Designing a minibinder against a DUF1877 protein

The target is a DUF1877 domain-containing protein from Actinomycetes, possibly just one domain of it.

Target sequence: MGMVLSFVRVTPKQLDQALEDPELAEELAEDEDAASCYLDKAWAGIQFLLDEAEVLVDIYEDGEALDEEATLFGWDPDQVAYAAEAFAEMPADKLAEFFDPKKMSEQEVYPQRHLWGADDRDYLVENYRQLAEFFKESTAKGAGLIRAFSF

The site is acidic, with exposed aromatic residues, and is built largely from helices and loops. The binder has 89 residues and meets it mainly through helices 1 and 3.

Starting binder: QDDDDDDKDDRARFRQKFYQKQAYKQKKMKELRGFLIKLKKGELSDEEREQMRELAEALLEFLEENDDYFGPIFGFYKFKLARILEELQ

Modelled complex:
């Protein structure tokens, strides 16, 4: 079992309600009919690349906590739009130039003890491409997001 | 361990303690991000610079003290915080 991160699309009204109601936030995050982006275990590798590229988006830490355990975070439409623009300005092939498996292994980028190698590059790049497209679609709809993290 | 003997109670206790500590880490990381944005814009005052240094030092200490909980997931944060502290010299 690994530590995985996902985003679920919500309306601005749903997000406003979720900010006041943790049970609703959880229901929205678990809605199988909602549009979602599943990053699996790629989130930390993607974040390492974003940090190296000086893209000021933190896919784990940004947003507002929706629960006391800080496992669900709400991203309002303005935050989604900002990140979507940042990702658009850093296409997947340019972000991939920051892939450095030796540095990632030495810095213990999650998964810890994973020996990052050349084969991991396409895994990170494809997940980033899906993430960037999801944010682009979400901001075009004026949507918010709920970020879910679990293990 | 591989035969699915019950690590479940230990995992549940680990998760509970992880979440108790997570709220503090998340709040402080968010504050640090706010300072980082100001730093990159050249808008960080001298007082805010000192507050940012103190915050980054406290976060690094917190991660070290709780390495059992955060090391597996966020070990790379220690390198990130060290870079920030070096920039704030």
């Amino acid at each position: 079992m690994g530590m995985v991160l996902s985003f679920v699309r919500v309306t601005p009204k749903q997000l406003d309600q979720a900010l006041e109601d943790p049970e609703l936030a959880e229901e929205l995050a678990e809605d199988e009919d909602a549009a979602s982006c599943y990053l699996d275990k790629a989130w930390a590798g993607i974040q390492f690349l974003l940090d190296e590229a000086e893209v000021l988006v933190d896919i784990y830490e940004d947003g507002e906590a929706l629960d006391e355990e800080a496992t669900l975070f709400g991203w309002d439409p303005d935050q989604v739009a900002y990140a979507a623009e940042a990702f658009a300005e850093m296409p997947a092939d340019k972000l991939a130039e920051f892939f450095d498996p030796k540095k990632m292994s030495e810095q213990e980028v999650y998964p810890q003890r994973h020996l990052w190698g050349a084969d991991d590059r396409d895994y990170l790049v494809e997940n980033y491409r899906q993430l960037a497209e999801f944010f682009k679609e979400s901001t075009a709809k004026g949507a918010g997001l709920i970020r879910a993290f679990s293990f | 361990q591989d035969d699915d003997d019950d690590d479940k109670d230990d995992r549940a206790r680990f998760r509970q303690k992880f979440y108790q500590k997570q709220a503090y880490k998340q709040k402080k990381m968010k504050e640090l991000r706010g300072f980082l944005i100001k730093l990159k814009k050249g808008e960080l005052s001298d007082e805010e610079r000192e507050q940012m240094r103190e915050l980054a030092e406290a976060l690094l200490e917190f991660l070290e003290e709780n390495d059992d909980y955060f090391g597996p997931i966020f070990g790379f944060y220690k390198f990130k915080l060290a870079r920030i502290l070096e920039e704030l010299q």

All structures and outcomes here are computed, with binding judged from each variant's predicted interface rather than measured. Each round makes substitutions in the parent, the best binder so far.

Round 1. F18->Y/Q26->H/P72->L is predicted to bind worse. Y18 still rests against target F151, H26 trades a hydrogen bond to target Y60 for one to E61, and L72 reaches target M3. Binder R15 and Y19 lose their packing against F151, and binder F74 leaves target W43. Those losses may matter, but no single substitution can be blamed.

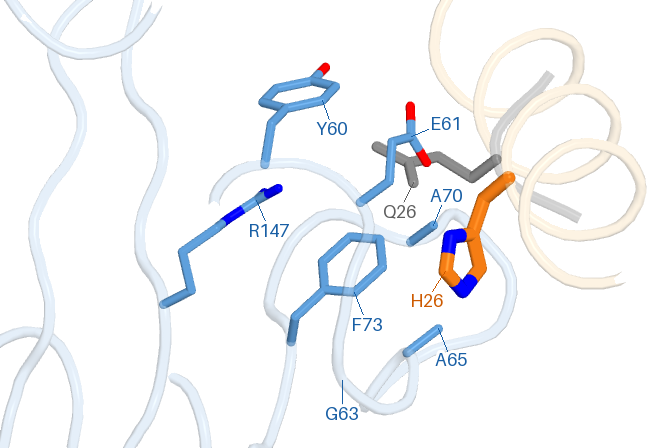
Q26->H near target Y60, E61 and F73, with the old side chain gray, the new one orange and target residues blue. The close-ups each come from a single predicted structure, whose polar contacts are dashed; the description keeps to bonds found in a majority of the models.

Round 2. K80->E is predicted to be very harmful. The parent's lysine, on helix 3, forms salt bridges with target D51 and D58. Glutamate would put a negative charge beside these carboxylates, a likely reason the variant cannot be placed reliably.

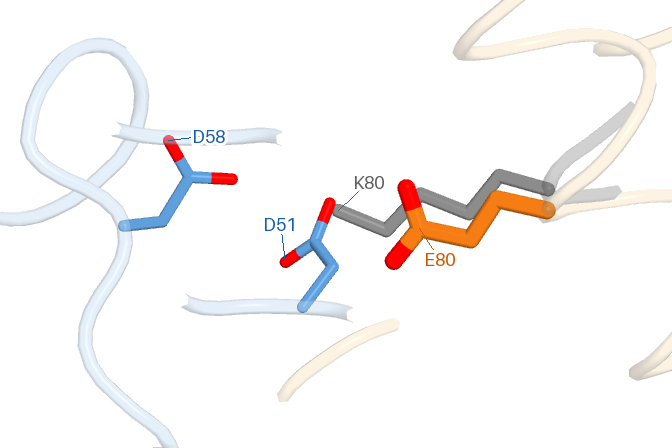
K80->E overlaid on the parent's pose, with target D51 and D58.

Round 3. Q26->L/M29->R is predicted to bind far worse. On helix 1, Q26 hydrogen-bonds to target Y60 and M29 lies against target E61. Leucine cannot make that bond, and arginine may fit poorly despite its favorable charge, but the binding mode is too uncertain to tell.

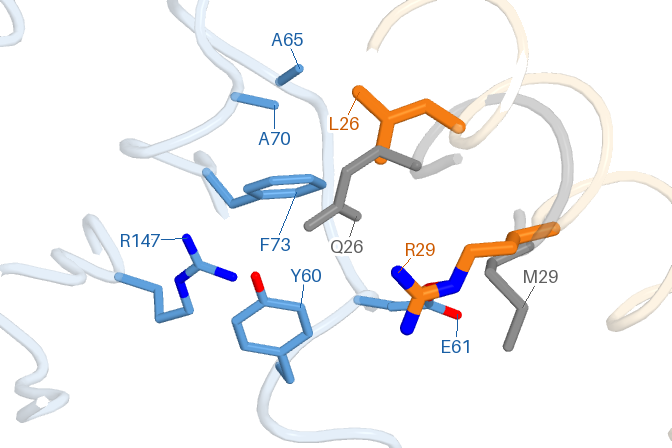
Q26->L/M29->R with target Y60, E61 and F73.

Round 4. K25->M/Y77->P is also predicted to bind far worse, leaving no dependable arrangement. Both original residues engage target E61, K25 by a salt bridge and Y77 by a hydrogen bond. Neither replacement can do the same, and proline may also distort helix 3.

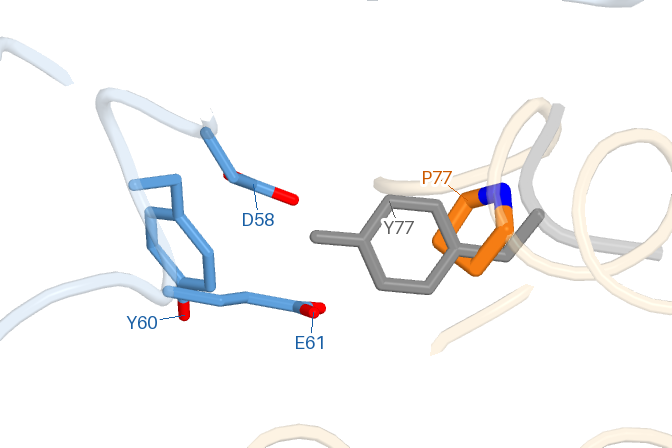
Y77->P with target D58, Y60 and E61.

Round 5. R33->N/F76->V is predicted to be very harmful. R33 pairs with target D62 and bonds to the backbone of target L56, while F76 nestles against target A44, Q107 and V109. Both replacements are shorter and may fall short of these partners, though the modelled complex is unreliable.

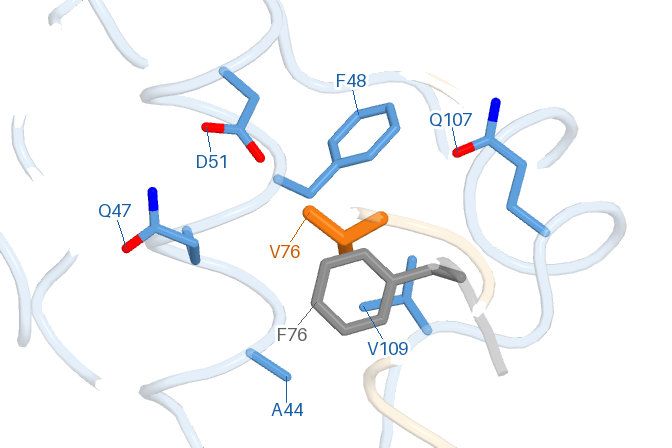
F76->V with target A44, Q47, Q107 and V109.

Round 6. Q22->E is predicted to be helpful, and the variant becomes the parent. On helix 1, glutamate keeps the hydrogen bond to target Y60 and now also lies against that residue. A charged acceptor may hold the tyrosine hydroxyl better, apparently outweighing the like charge of nearby target E61 and lost packing between binder F76 and target Q107.

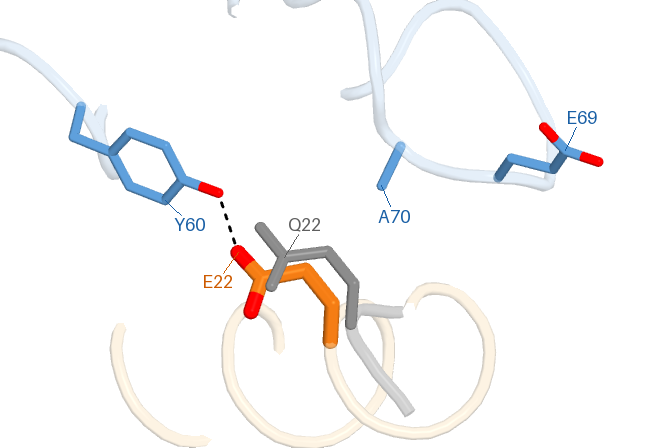
Q22->E with target Y60, E69 and A70.

Round 7. A23->K/P72->H/K80->Q is predicted to bind far worse, with no clear docking. A23 and P72 only graze the target in the parent. Neutral glutamine cannot keep K80's salt bridges, making it the natural suspect, although it is not tested alone.

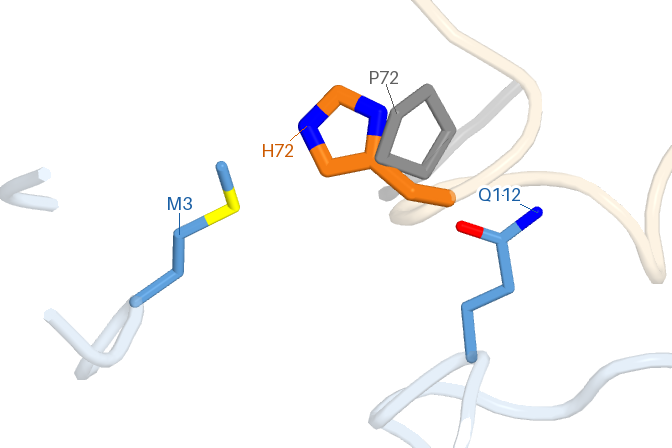
P72->H with target M3 and Q112.

Round 8. R33->H/L36->H/K80->L is predicted to be very harmful too, and the binder's position is again uncertain. L36 only brushes target L56, but R33 and K80 both pair with target aspartates. Stripping positive charge from this acidic surface is a plausible cause.

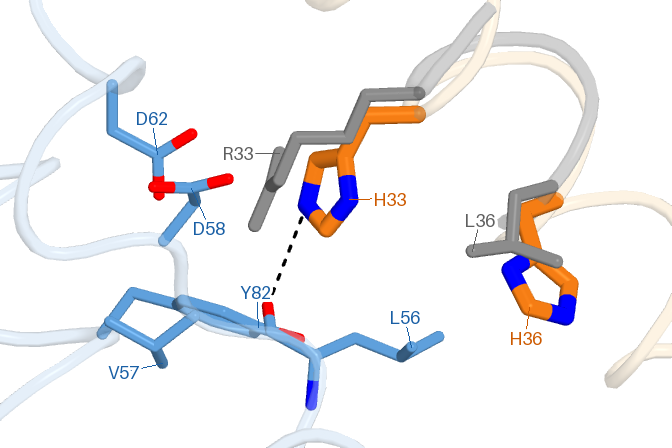
R33->H/L36->H with target L56, D58 and D62.

Round 9. R83->L is predicted to bind worse. The helix 3 arginine forms a salt bridge with target E52, despite sitting near target K103. Leucine makes no lasting contact, which suggests that a positive charge is more useful here than a hydrophobic group.

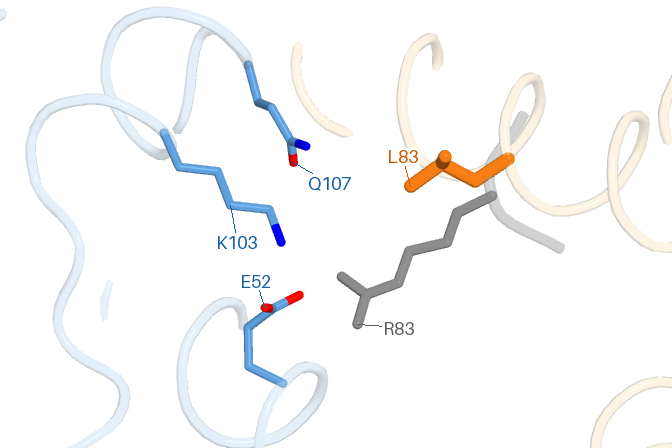
R83->L with target E52, K103 and Q107.

Round 10. F79->V is predicted to be harmful. Both side chains touch target Q107 from helix 3, so the contacts alone do not explain it. Valine may cover less surface, and its branched shape suits a helix less well.

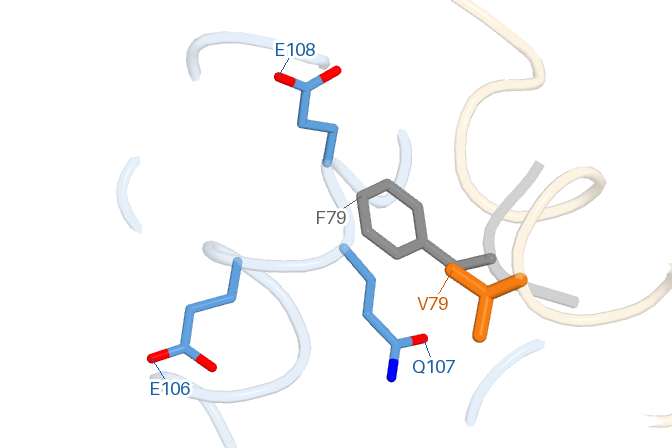
F79->V with target E106, Q107 and E108.

Round 11. F74->Y is predicted to bind far worse. Phenylalanine, early in helix 3, sits against target W43 and Y60, whereas tyrosine has no persistent target contact. The only addition is a hydroxyl, so this aromatic niche probably lacks room or a polar partner for it.

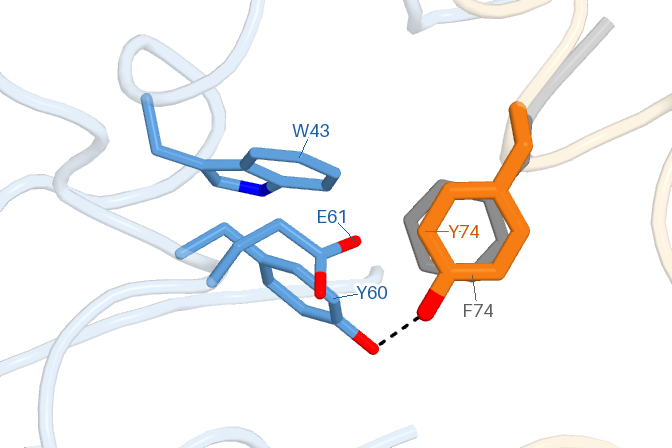
F74->Y with target W43, Y60 and E61.

Round 12. M29->F/I37->A/F74->I is predicted to be very harmful, with no trustworthy placement. I37 is marginal, just skimming target L56. The others put a rigid ring where M29 meets target E61 and remove the ring facing target W43 and Y60. Either could spoil the fit.

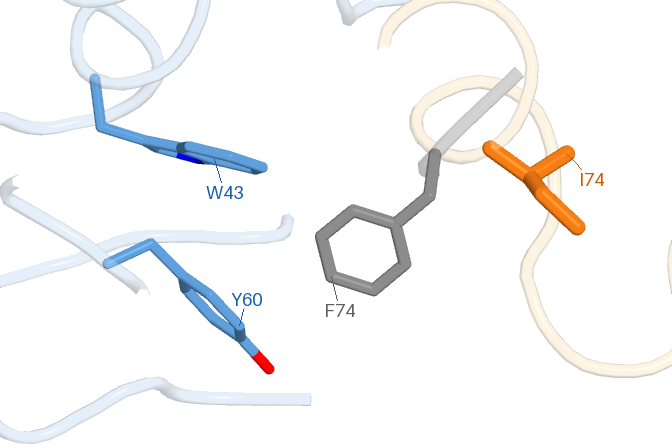
F74->I overlaid on the parent's pose, with target W43 and Y60.

Round 13. Q26->H/R33->Y is predicted to bind better, and both substitutions carry forward. H26 gives up target Y60, hydrogen-bonds to the side chain and backbone of target E61, and stays against target F73. Y33 exchanges arginine's bonds to target D62 and L56 for a hydrogen bond to D58 and packing against D58 and E61. Binder Y77 also gains a bond to D58. Rings that both cover surface and donate hydrogen bonds seem to suit this acidic loop. Q26->H also appears in the unfavorable round 1, so it cannot take the credit alone.

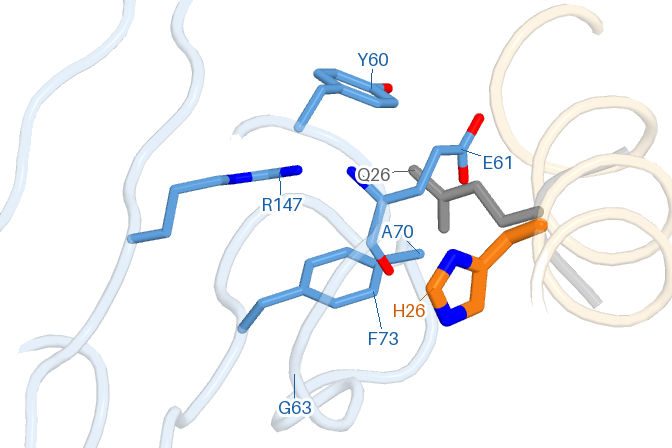
Q26->H with target Y60, E61 and F73.

Round 14. S45->T/G75->N/R83->K is predicted to be helpful, giving a new parent. Loop position 45 stays away from the target. On helix 3, N75 adds a hydrogen bond to the backbone of target Q107 and leans on E108, contacts glycine lacks. K83 keeps the charge but only grazes target E52, so that salt bridge appears dispensable. The extra bonds from H26 to the E61 backbone and Y77 to D58 disappear. N75 is the likeliest contributor, though it is not isolated.

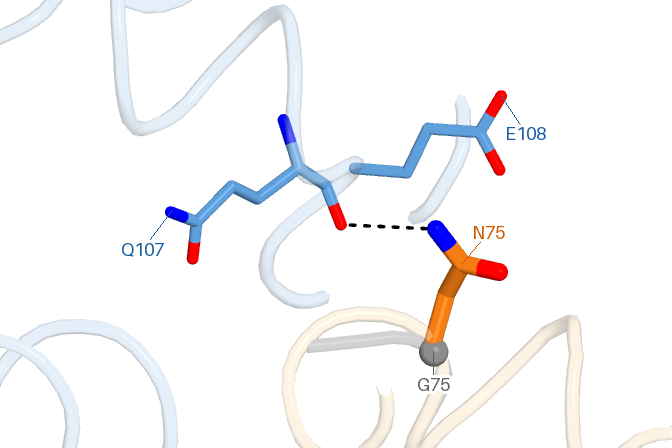
G75->N with target Q107 and E108.

Round 15. Y33->K/P72->L/Y77->R is predicted to bind worse. K33 recovers arginine's old bonds to target L56 and D62, and L72 touches target M3. R77 leaves target E61 to pair with D58, while binder K80 loses its own bridge to D58. Competition for that aspartate, or losing both tyrosine rings, may outweigh the new contacts.

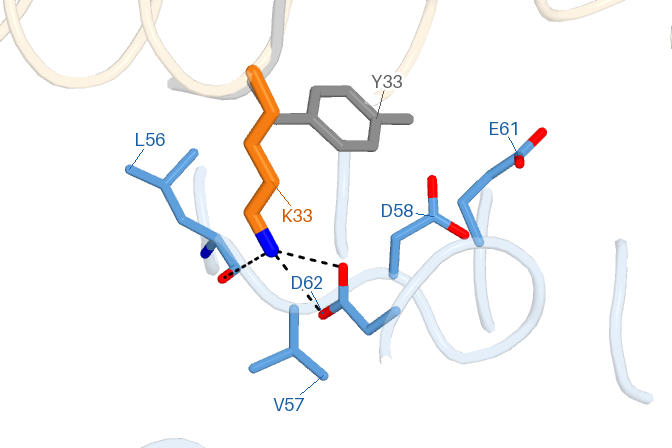
Y33->K with target L56, D58, E61 and D62.

Round 16. R15->S/H26->N/F79->W is predicted to bind far worse, and the complex is poorly defined. In the parent, R15 holds target F151, H26 engages target E61 and F73, and F79 covers target Q107. Shrinking the first two and enlarging the third could disturb any of these patches.

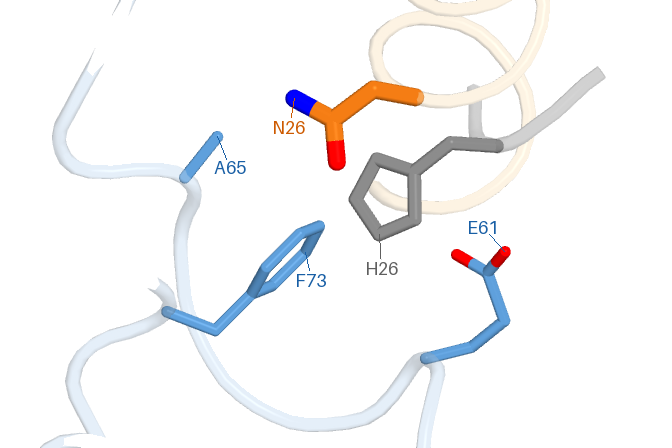
H26->N with target E61, A65 and F73.

Round 17. M29->Y is predicted to be very harmful. Y29 remains against target E61 and gains a hydrogen bond to target D58. However, binder Y33 loses its D58 bond and E61 packing, turning toward target L56 and V57. The new ring seems to crowd a well-placed neighbor, so an added bond need not be a net gain.

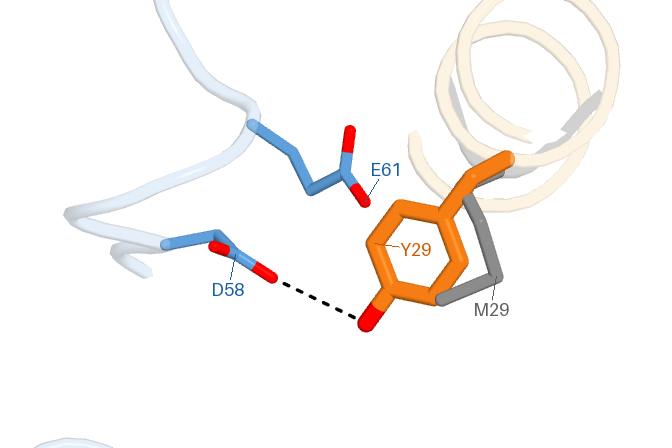
M29->Y with target D58 and E61.

Round 18. Y77->N is predicted to bind far worse. Tyrosine both covers and hydrogen-bonds to target E61, which asparagine hardly reaches. Binder F76 also loses its backbone bond to target Q107, and binder K40 its salt bridge to target E54, suggesting that Y77 helps seat the wider interface.

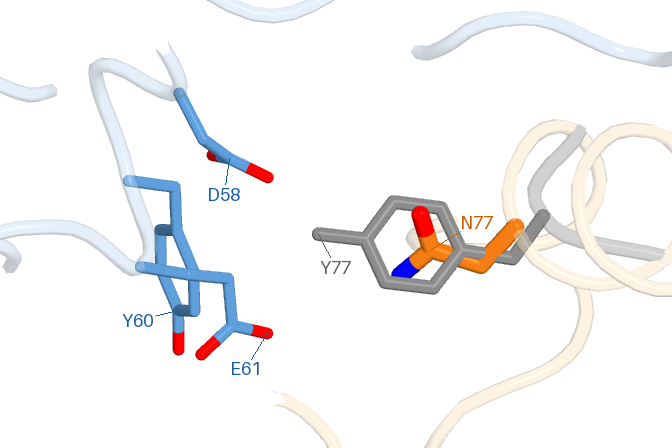
Y77->N with target D58, Y60 and E61.

Round 19. M29->Y/P72->L is predicted to be very harmful. Y29 again takes target D58 and displaces binder Y33 from D58 and E61. L72 meets target M3 and binder I73 reaches target F149, but these additions do not appear to offset the tyrosine.

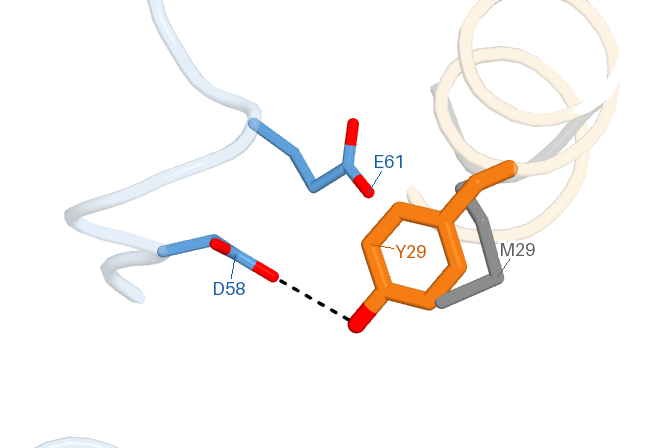
M29->Y with target D58 and E61.

The best design comes from round 14 and carries Q22->E/Q26->H/R33->Y/S45->T/G75->N/R83->K. It has a confidently modelled interface and is predicted to bind far better than the start.

Final binder: QDDDDDDKDDRARFRQKFYQKEAYKHKKMKELYGFLIKLKKGELTDEEREQMRELAEALLEFLEENDDYFGPIFNFYKFKLAKILEELQ

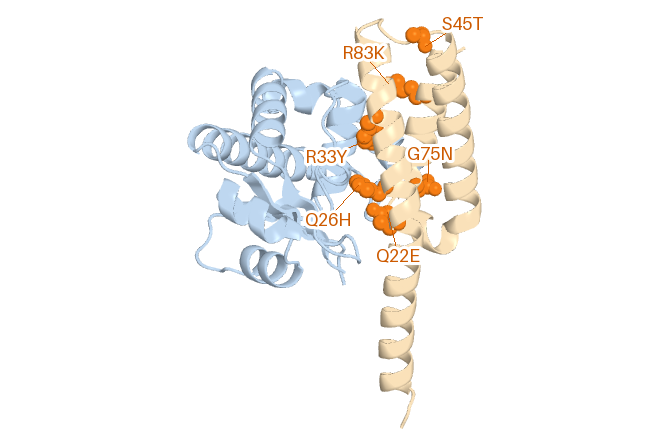
The final complex, with the target pale blue, the binder pale orange and side chains that differ from the start as orange spheres.

The predictions favor a binder that surrounds target D58, Y60 and E61 with well-fitted polar groups: glutamate at 22 for Y60, lysine at 25 and histidine at 26 for E61, and tyrosines at 33 and 77, with flexible methionine at 29. Binder position 80 should stay positive for target D51 and D58. Phenylalanine suits 74, against target W43 and Y60, and 79, against target Q107. Binder F76 and N75 hold the Q107 backbone, while F14, R15, F18 and Y19 gather around target F151, though none of these is tested alone.

The substitutions to avoid, by these predictions, are an acid at 80, a hydroxyl on the ring at 74, tyrosine at 29, shorter side chains at 77 or 79, and leucine in place of the positive residue at 83.